A protein surface that mixes greasy and charged side chains poses two problems at once. A binder has to cover the hydrocarbon closely enough to exclude water, yet leave each nearby charge either solvated or paired. The site considered here, on a bacterial DNA-binding transcriptional regulator of the MerR family, was of this kind: a largely helical surface with leucines, valines and a phenylalanine set among arginines and acidic residues.

Target sequence: MKIGQVAEQAGVSVDTVRFYERRGVLPAAQRRPSGYRVFTPAAVDRIRSAKALQDLGFTLDEIVGALQSHGTCETERWRLEAVVDRLEAKIAELERARRNAVKTLQDCRSGHCTLKP

Starting binder sequence: HHEDRRELRRRIKEELRALLRELQRAARNAGGDSDDAEFFSFFAQLVQAILRKLERSEREIEREEEEERRRHH

A model of the two together, with the target as the first chain:
Amino acid sequence: MKIGQVAEQAGVSVDTVRFYERRGVLPAAQRRPSGYRVFTPAAVDRIRSAKALQDLGFTLDEIVGALQSHGTCETERWRLEAVVDRLEAKIAELERARRNAVKTLQDCRSGHCTLKP
Amino acid sequence: HHEDRRELRRRIKEELRALLRELQRAARNAGGDSDDAEFFSFFAQLVQAILRKLERSEREIEREEEEERRRHH
Repeated sequence: MKIGQVAEQAGVSVDTVRFYERRGVLPAAQRRPSGYRVFTPAAVDRIRSAKALQDLGFTLDEIVGALQSHGTCETERWRLEAVVDRLEAKIAELERARRNAVKTLQDCRSGHCTLKP
Repeated sequence: HHEDRRELRRRIKEELRALLRELQRAARNAGGDSDDAEFFSFFAQLVQAILRKLERSEREIEREEEEERRRHH
């Protein structure tokens, strides 16, 4: 697959495909005699997986680091705990924001509005 | 209340389960001896472990909510 086909099927820009290649999410593309890059169909699935992991709280450094240290149980366990901790922290943050909004609305209804900047 | 937190957790678990299925499918399609199969299988195991850890944390949250209800009648 050419880089443009990979980008289209993965739902990202060509620059994003190049970025993932530079960072090591994708293996280095093979070059045809004409000089253009060729990717396997698995490149689309790799990009989709990396995006989904990032949306769930993984950093790109964590994804790449996990690939580089693959096979060390202690390192992998540390990464799992960090990701779960960030997911838990995000849940708590959203819940606090919800509680604060509810309290502000209740204060406004009782005549103690604090919405001024 | 804690119901919005449960809904958010449920949505995250659903996204993780969907990702797990896609990683397992991609691993099967890549074949058993490729760097691609290794990539997908590794992250499938990682996602499974995250799901297990989130489920343990849910039991802890449920206990906290039960205690809060007892204090408030």

The binder was a 73-residue miniprotein that laid two helices against the site. All structures and outcomes below came from a structural model, so they are plausible forecasts that no experiment has checked. Each design was made from the current lead, initially the starting binder, and compared with it. Swaps always refer to binder residues.

The first design carried His1→Lys, at the binder's amino terminus, where the histidine only grazed the target's Glu95. The swap was predicted to be harmless but brought no gain, and the lead was unchanged. Lysine found no steady partner, probably because a flexible chain end does little to hold a charge in place.

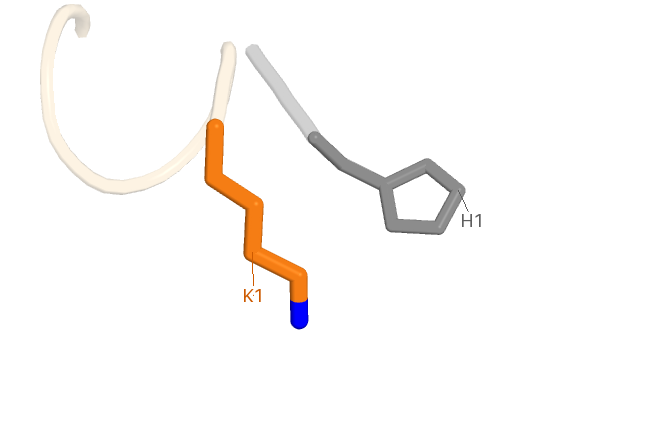
His1→Lys, with the old binder laid onto the new pose and no target residue near enough to draw; close-ups show old side chains in gray, new ones in orange and target residues in blue. Each close-up shows one of several predicted models, with close polar atoms joined by dashes; the text goes by what most predictions agree on, which may be fewer bonds.

The next design combined Asp36→Trp, Phe39→Met, Phe43→Leu and Leu46→Lys on the second helix. Asp36 had formed a salt bridge with the target's Arg46, and Phe39 had lain against that arginine and Leu67. Phe43 had covered the target's Leu53, Ile63 and Leu67, and Leu46 its Phe58 and Leu80. The calculation strongly disfavored the set, which was dropped. No reliable pose emerged, but losing an ion pair while pushing a charge into a hydrophobic patch could plausibly be costly.

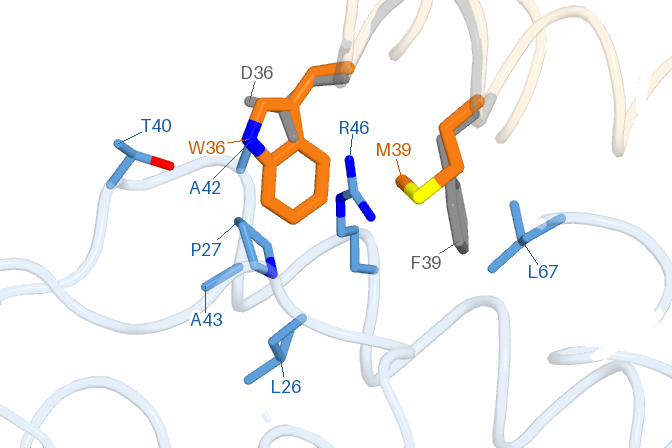
Asp36→Trp and Phe39→Met, laid onto the earlier pose, near the target's Ala42, Arg46 and Leu67.

Leu8→Ile, Phe39→Tyr and Phe40→Leu were then tried together. On the first helix, Leu8 had touched the target's Ile91 and Leu94, while the two phenylalanines shared its Arg46. This design ranked far lower and was discarded. The model could not place it with confidence, so the cause remained uncertain, though swaps that look conservative still alter shape and polarity.

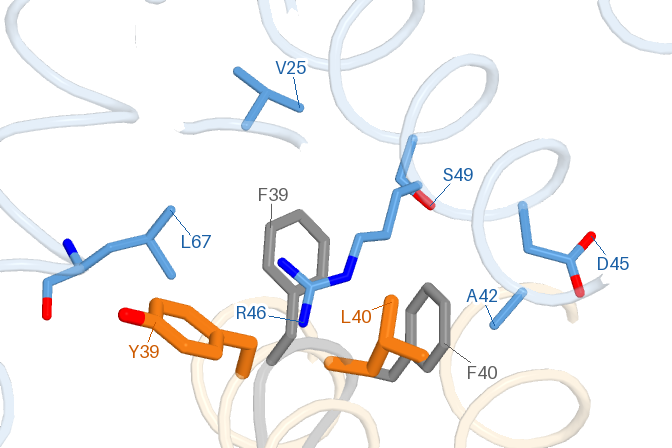
Phe39→Tyr and Phe40→Leu, laid onto the earlier pose, around the target's Asp45, Arg46 and Leu67.

Phe42→Lys, Leu46→Trp and Lys53→Arg ran along the second helix. Phe42 had rested on the target's Ala66, His70 and Glu76, Leu46 on its Phe58 and Leu80, and Lys53 had paired with its Glu81. The modelled interaction was about as strong as before, and the lead stayed. Tryptophan settled on the target's Ala66, lysine merely brushed the surface, and arginine touched the target's Val84 without the salt bridge. This stretch appeared to tolerate some rearrangement.

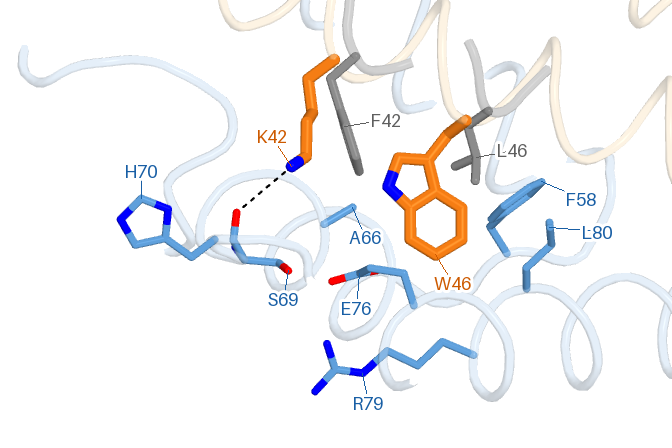
Leu46→Trp and Phe42→Lys beside the target's Phe58, Ala66, Ser69 and Leu80.

Another design joined Asp4→Trp, Asp36→Glu and Phe39→Glu. Asp4 had been paired with the target's Arg98, and the other two had flanked its Arg46. The result was expected to be a much weaker binder and was set aside. It had no dependable pose, but added negative charge near an arginine was apparently not enough; glutamate would be a poor cover for the target's Leu67.

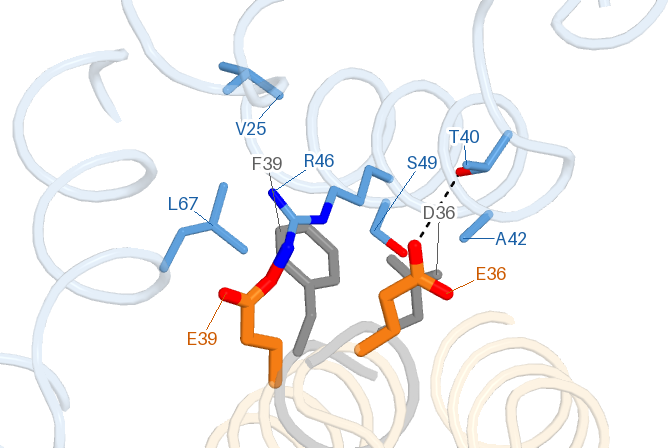
Phe39→Glu and Asp36→Glu near the target's Ala42, Arg46 and Leu67.

Glu66→Arg reversed a charge far along the second helix, where the glutamate had no steady contact with the target. The ranking hardly moved, and the swap was not kept. Arginine also lacked a partner, as would be expected of a side chain left in solvent.

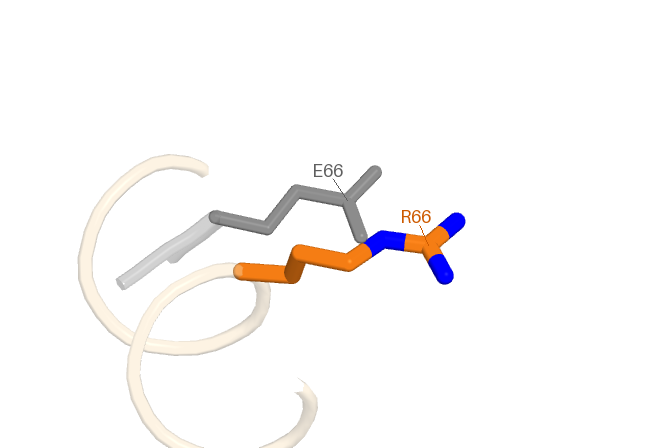
Glu66→Arg, with the old binder laid onto the new pose and no target residue close enough to appear.

Asp4→Gly removed the side chain that bridged to the target's Arg98. The calculation was essentially indifferent, and the lead stood. Glycine only skimmed the target's Glu95 and Arg98, which suggested that the ion pair had been worth little. Exposed salt bridges often are, because water competes well for both charges.

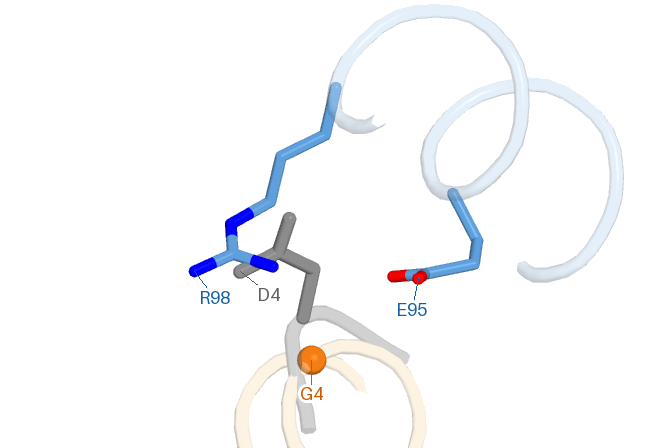
Asp4→Gly opposite the target's Glu95 and Arg98.

Arg5→Thr, Arg9→Asn, Leu19→Ile and Glu38→Leu came next. Arg5 had leaned on the target's Glu95, and Arg9 had paired with its Glu88 while lying on Ile91. Leu19 had covered the target's Ala52 and Leu53, and Glu38 had just reached its His70. The combination was predicted to be harmful and was rejected. No convincing pose was found; one possibility was that the short replacements for the arginines could not reach the target's acidic helix face.

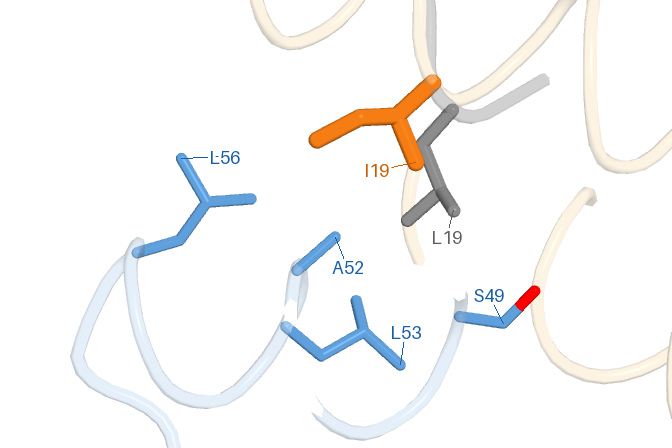
Leu19→Ile facing the target's Ser49, Ala52, Leu53 and Leu56.

The following design contained Arg5→Trp, Asp35→Tyr and Phe40→Met. Arg5 had touched the target's Glu95, Asp35 had made a backbone hydrogen bond with its Arg46, and Phe40 had lain across its Asp45 and Arg46. The modelled interaction became much weaker, so the lead was retained. The pose was too uncertain to interpret, although the surroundings of the target's Arg46 had again been disturbed.

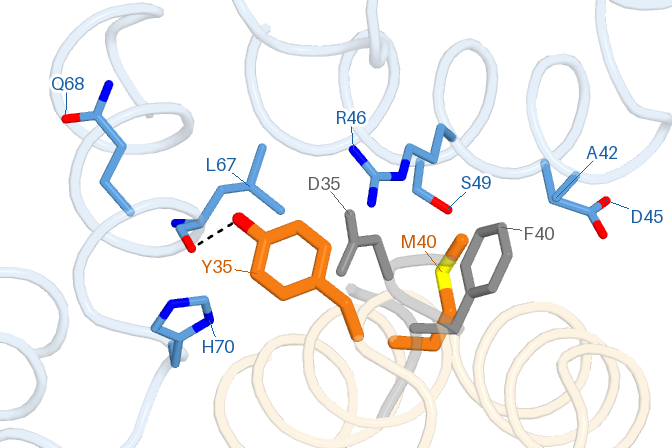
Phe40→Met and Asp35→Tyr around the target's Asp45, Arg46 and Leu67.

Asp4→Gln offered a neutral amide in place of the acid paired with the target's Arg98. The design ranked level with the lead and did not replace it. Glutamine hydrogen-bonded to the same arginine and lay against it. Together with the glycine result, this implied that binder position 4 needed no charge.

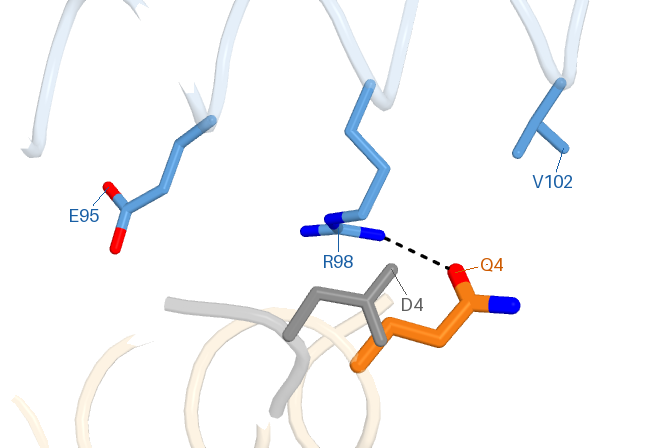
Asp4→Gln near the target's Glu95, Arg98 and Val102.

Glu22→Phe altered a first-helix residue that had no lasting contact with the target. This design was expected to be a stronger binder and became the current lead. The ring lay against the target's Asp45 and Arg48, while the binder's Arg25 lost its salt bridge to Asp45 and its Ser57 lost a hydrogen bond to the target's Glu88. Charged side chains have hydrocarbon stems, and covering them probably outweighed those losses. Removing an acid from the vicinity of Asp45 may also have helped.

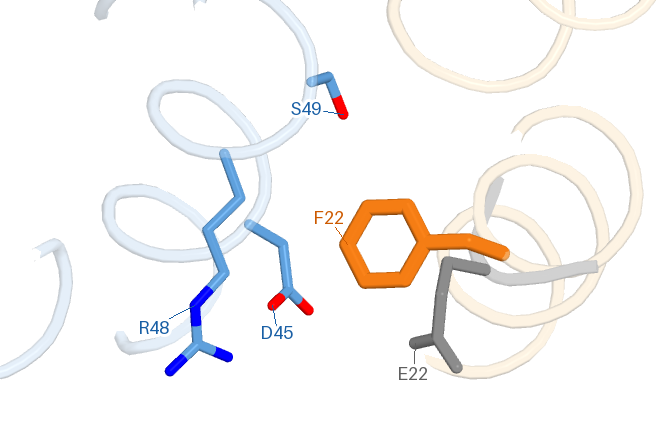
Glu22→Phe against the target's Asp45, Arg48 and Ser49.

On this lead, Asp36→Leu, Phe39→Tyr and Gln45→Tyr were combined. Asp36 had held its salt bridge to the target's Arg46, Phe39 had contacted its Val25, Arg46 and Leu67, and Gln45 had no regular partner. The set ranked far lower and was abandoned. Without a trustworthy pose, suspicion fell on the first two swaps, which altered established contacts.

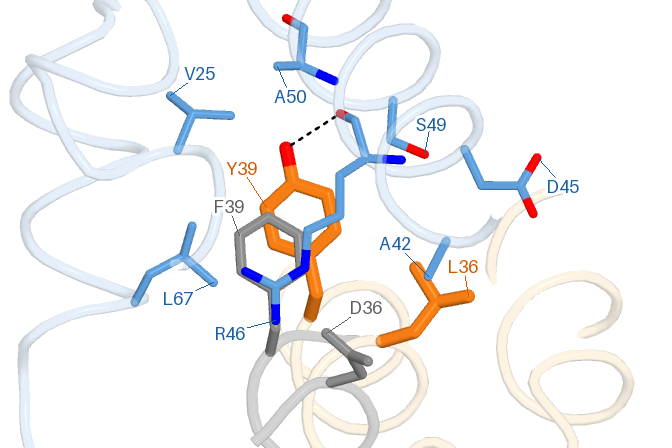
Phe39→Tyr and Asp36→Leu near the target's Val25, Ala42, Arg46 and Leu67.

His1→Ser, Ile12→Leu and Ser57→Arg were made together. His1 now had no steady contact, Ile12 rested on the target's Ile91, and Ser57 scarcely reached its Glu88. The calculation favored this design, and it took over as the lead. Ser1 made a backbone hydrogen bond with the target's Glu95, and Leu12 touched its Leu87 as well as Ile91. Arg57 lay over the target's Val84 and paired with its Asp85. Longer reach at positions 12 and 57 was a reasonable explanation, though no swap was tested alone.

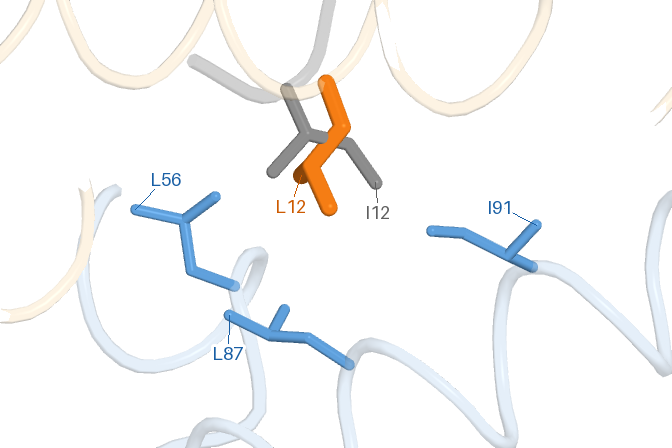
Ile12→Leu among the target's Leu56, Leu87 and Ile91.

The next swaps were Leu19→Ile, Leu23→Asn, Ala26→Asn and Leu46→Phe. Leu19 had covered the target's Ala52 and Leu53, while Leu23 and Ala26 had only brushed its Ser49 and Asp45, respectively. Leu46 had sat on the target's Phe58 and Leu80. The modelled interaction grew stronger, and all four were carried forward. Ile19 kept the old contacts, Asn23 hydrogen-bonded to Ser49, and Asn26 settled against Asp45. Phe46 extended its reach to the target's Leu53 and Ala66. The gain may have come from matching amides to polar surface and a larger ring to hydrophobic surface. Ile19, earlier part of a rejected set, was evidently acceptable here.

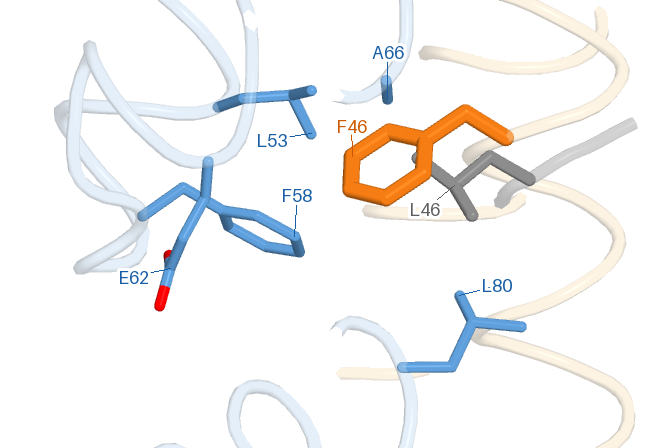
Leu46→Phe among the target's Leu53, Phe58, Ala66 and Leu80.

Arg5→Asn, Leu8→Met and Phe39→Ile followed. Arg5 had by now paired with the target's Glu95 and lay on its Ile91. Leu8 had touched the target's Ile91, Leu94 and Glu95, and Phe39 its Val25, Arg46 and Leu67. These swaps were predicted to be very harmful and were not adopted. Asparagine made only glancing contact, methionine retained just Ile91, and isoleucine just Arg46; the hydrogen bond from the binder's Ser1 also vanished. Thinner contact at both ends of the interface was the likely cause.

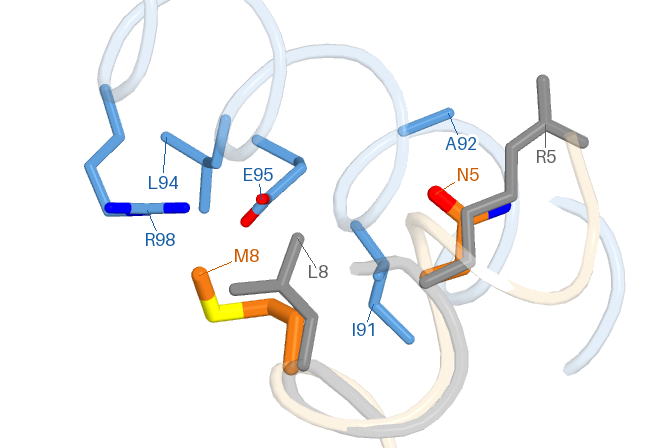
Arg5→Asn and Leu8→Met opposite the target's Ile91, Leu94 and Glu95.

Asn23→Tyr, Asp35→Tyr and Arg57→His changed polar residues. Asn23 had hydrogen-bonded to the target's Ser49, and Asp35, through the backbone, with its Arg46. Arg57 had bridged to the target's Glu81 and Asp85. The design was heavily disfavored, and the lead remained. No clear pose was available to explain this, but tyrosines might have crowded their sites, and histidine, shorter and mostly neutral, would be a poor partner for two acids.

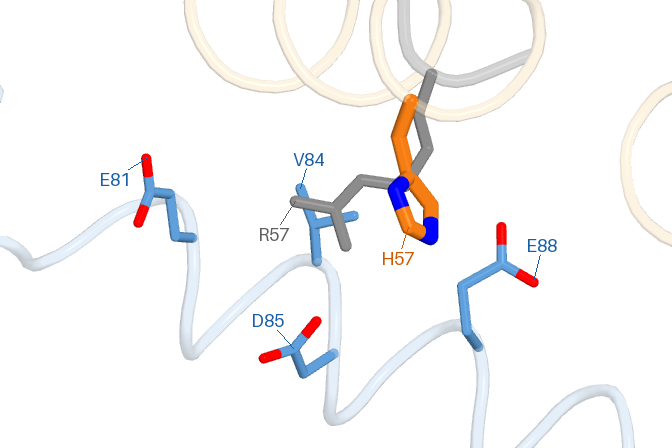
Arg57→His near the target's Glu81, Val84, Asp85 and Glu88.

Phe42→Lys, Phe43→Leu and Phe46→Tyr replaced neighboring rings. Phe42 was by then only grazing the target's Leu67. Phe43 had spread from the target's Ser49 and Ala50 to its Leu53, Ile63 and Leu67, and Phe46 had covered its Leu53, Phe58, Ala66 and Leu80. This design ranked higher and became the current lead. Lys42 lay on Leu67 and hydrogen-bonded to its backbone, Leu43 kept Leu53 and Leu67, and Tyr46 kept Phe58, Ala66 and Leu80. The new hydrogen bond or reduced crowding may have helped, but the contacts did not settle the matter.

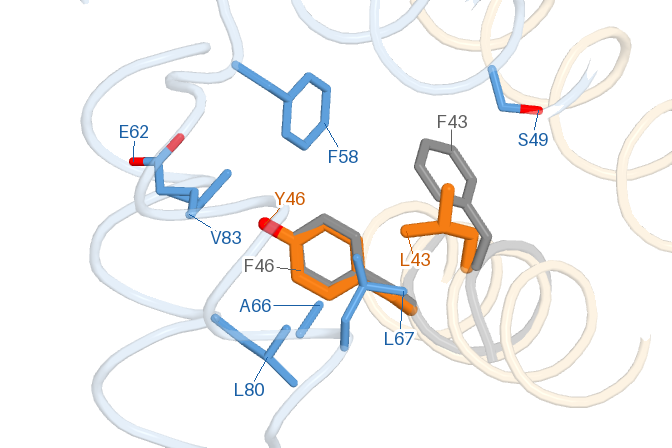
Phe46→Tyr and Phe43→Leu beside the target's Phe58, Ala66, Leu67 and Leu80.

Gly31→Pro, Tyr46→Phe and Lys53→Ala were also examined. Gly31, in the binder's connecting loop, had no steady target contact. Tyr46 had rested on the target's Phe58, Ala66 and Leu80, and Lys53 had paired with its Glu81. The predicted effect was negligible, and the lead was kept. Proline stayed clear of the target, phenylalanine reproduced the tyrosine's contacts, and alanine just brushed the target's Val84. Neither the hydroxyl nor the salt bridge seemed essential.

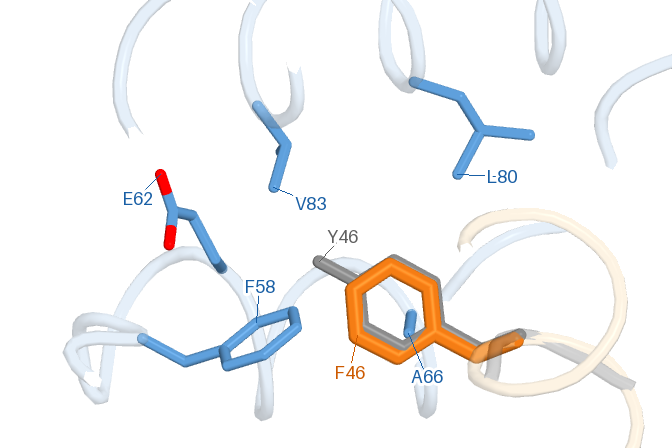
Tyr46→Phe against the target's Phe58, Ala66 and Leu80.

The best design overall was therefore the one completed by Phe42→Lys, Phe43→Leu and Phe46→Tyr. It also inherited Ser1, Leu12, Ile19, Phe22, Asn23, Asn26 and Arg57. Its interface was modelled with confidence, and it was expected to be a much stronger binder than the starting sequence.

Final binder sequence: SHEDRRELRRRLKEELRAILRFNQRNARNAGGDSDDAEFFSKLAQYVQAILRKLERREREIEREEEEERRRHH

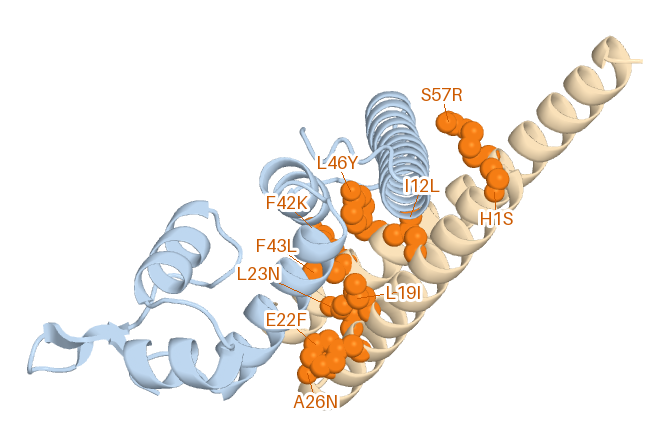
The whole final complex, with the target in pale blue, the binder in pale orange and side chains that differ from the start as orange spheres.

For this target, the predictions favored a hydrophobic center with polar partners around it. Aliphatic side chains at binder positions 8, 12, 16, 19, 43 and 50 covered the target's Leu53, Leu56, Phe58, Leu67, Leu80, Leu87 and Ile91. Phenylalanine or tyrosine suited position 46, whereas tryptophan came with no gain and lysine appeared only in a strongly disfavored set. Phenylalanine at position 22, over the target's Asp45 and Arg48, was the only swap favored on its own. At the margins, the higher-ranking designs had arginines at 5, 9 and 57 facing the target's acids, asparagine at 23 by its Ser49, and lysine at 42 by its Leu67 backbone. Positions 4 and 66, and probably 53, were permissive.

The predictions argued most consistently against disturbing the binder's Asp35, Asp36, Phe39 and Phe40, which surrounded the target's Arg46, or its Arg5 and Leu8 at the other end. Every design that altered any of these ranked lower, although always with other swaps present, so the case for keeping them was stronger for the group than for any one residue.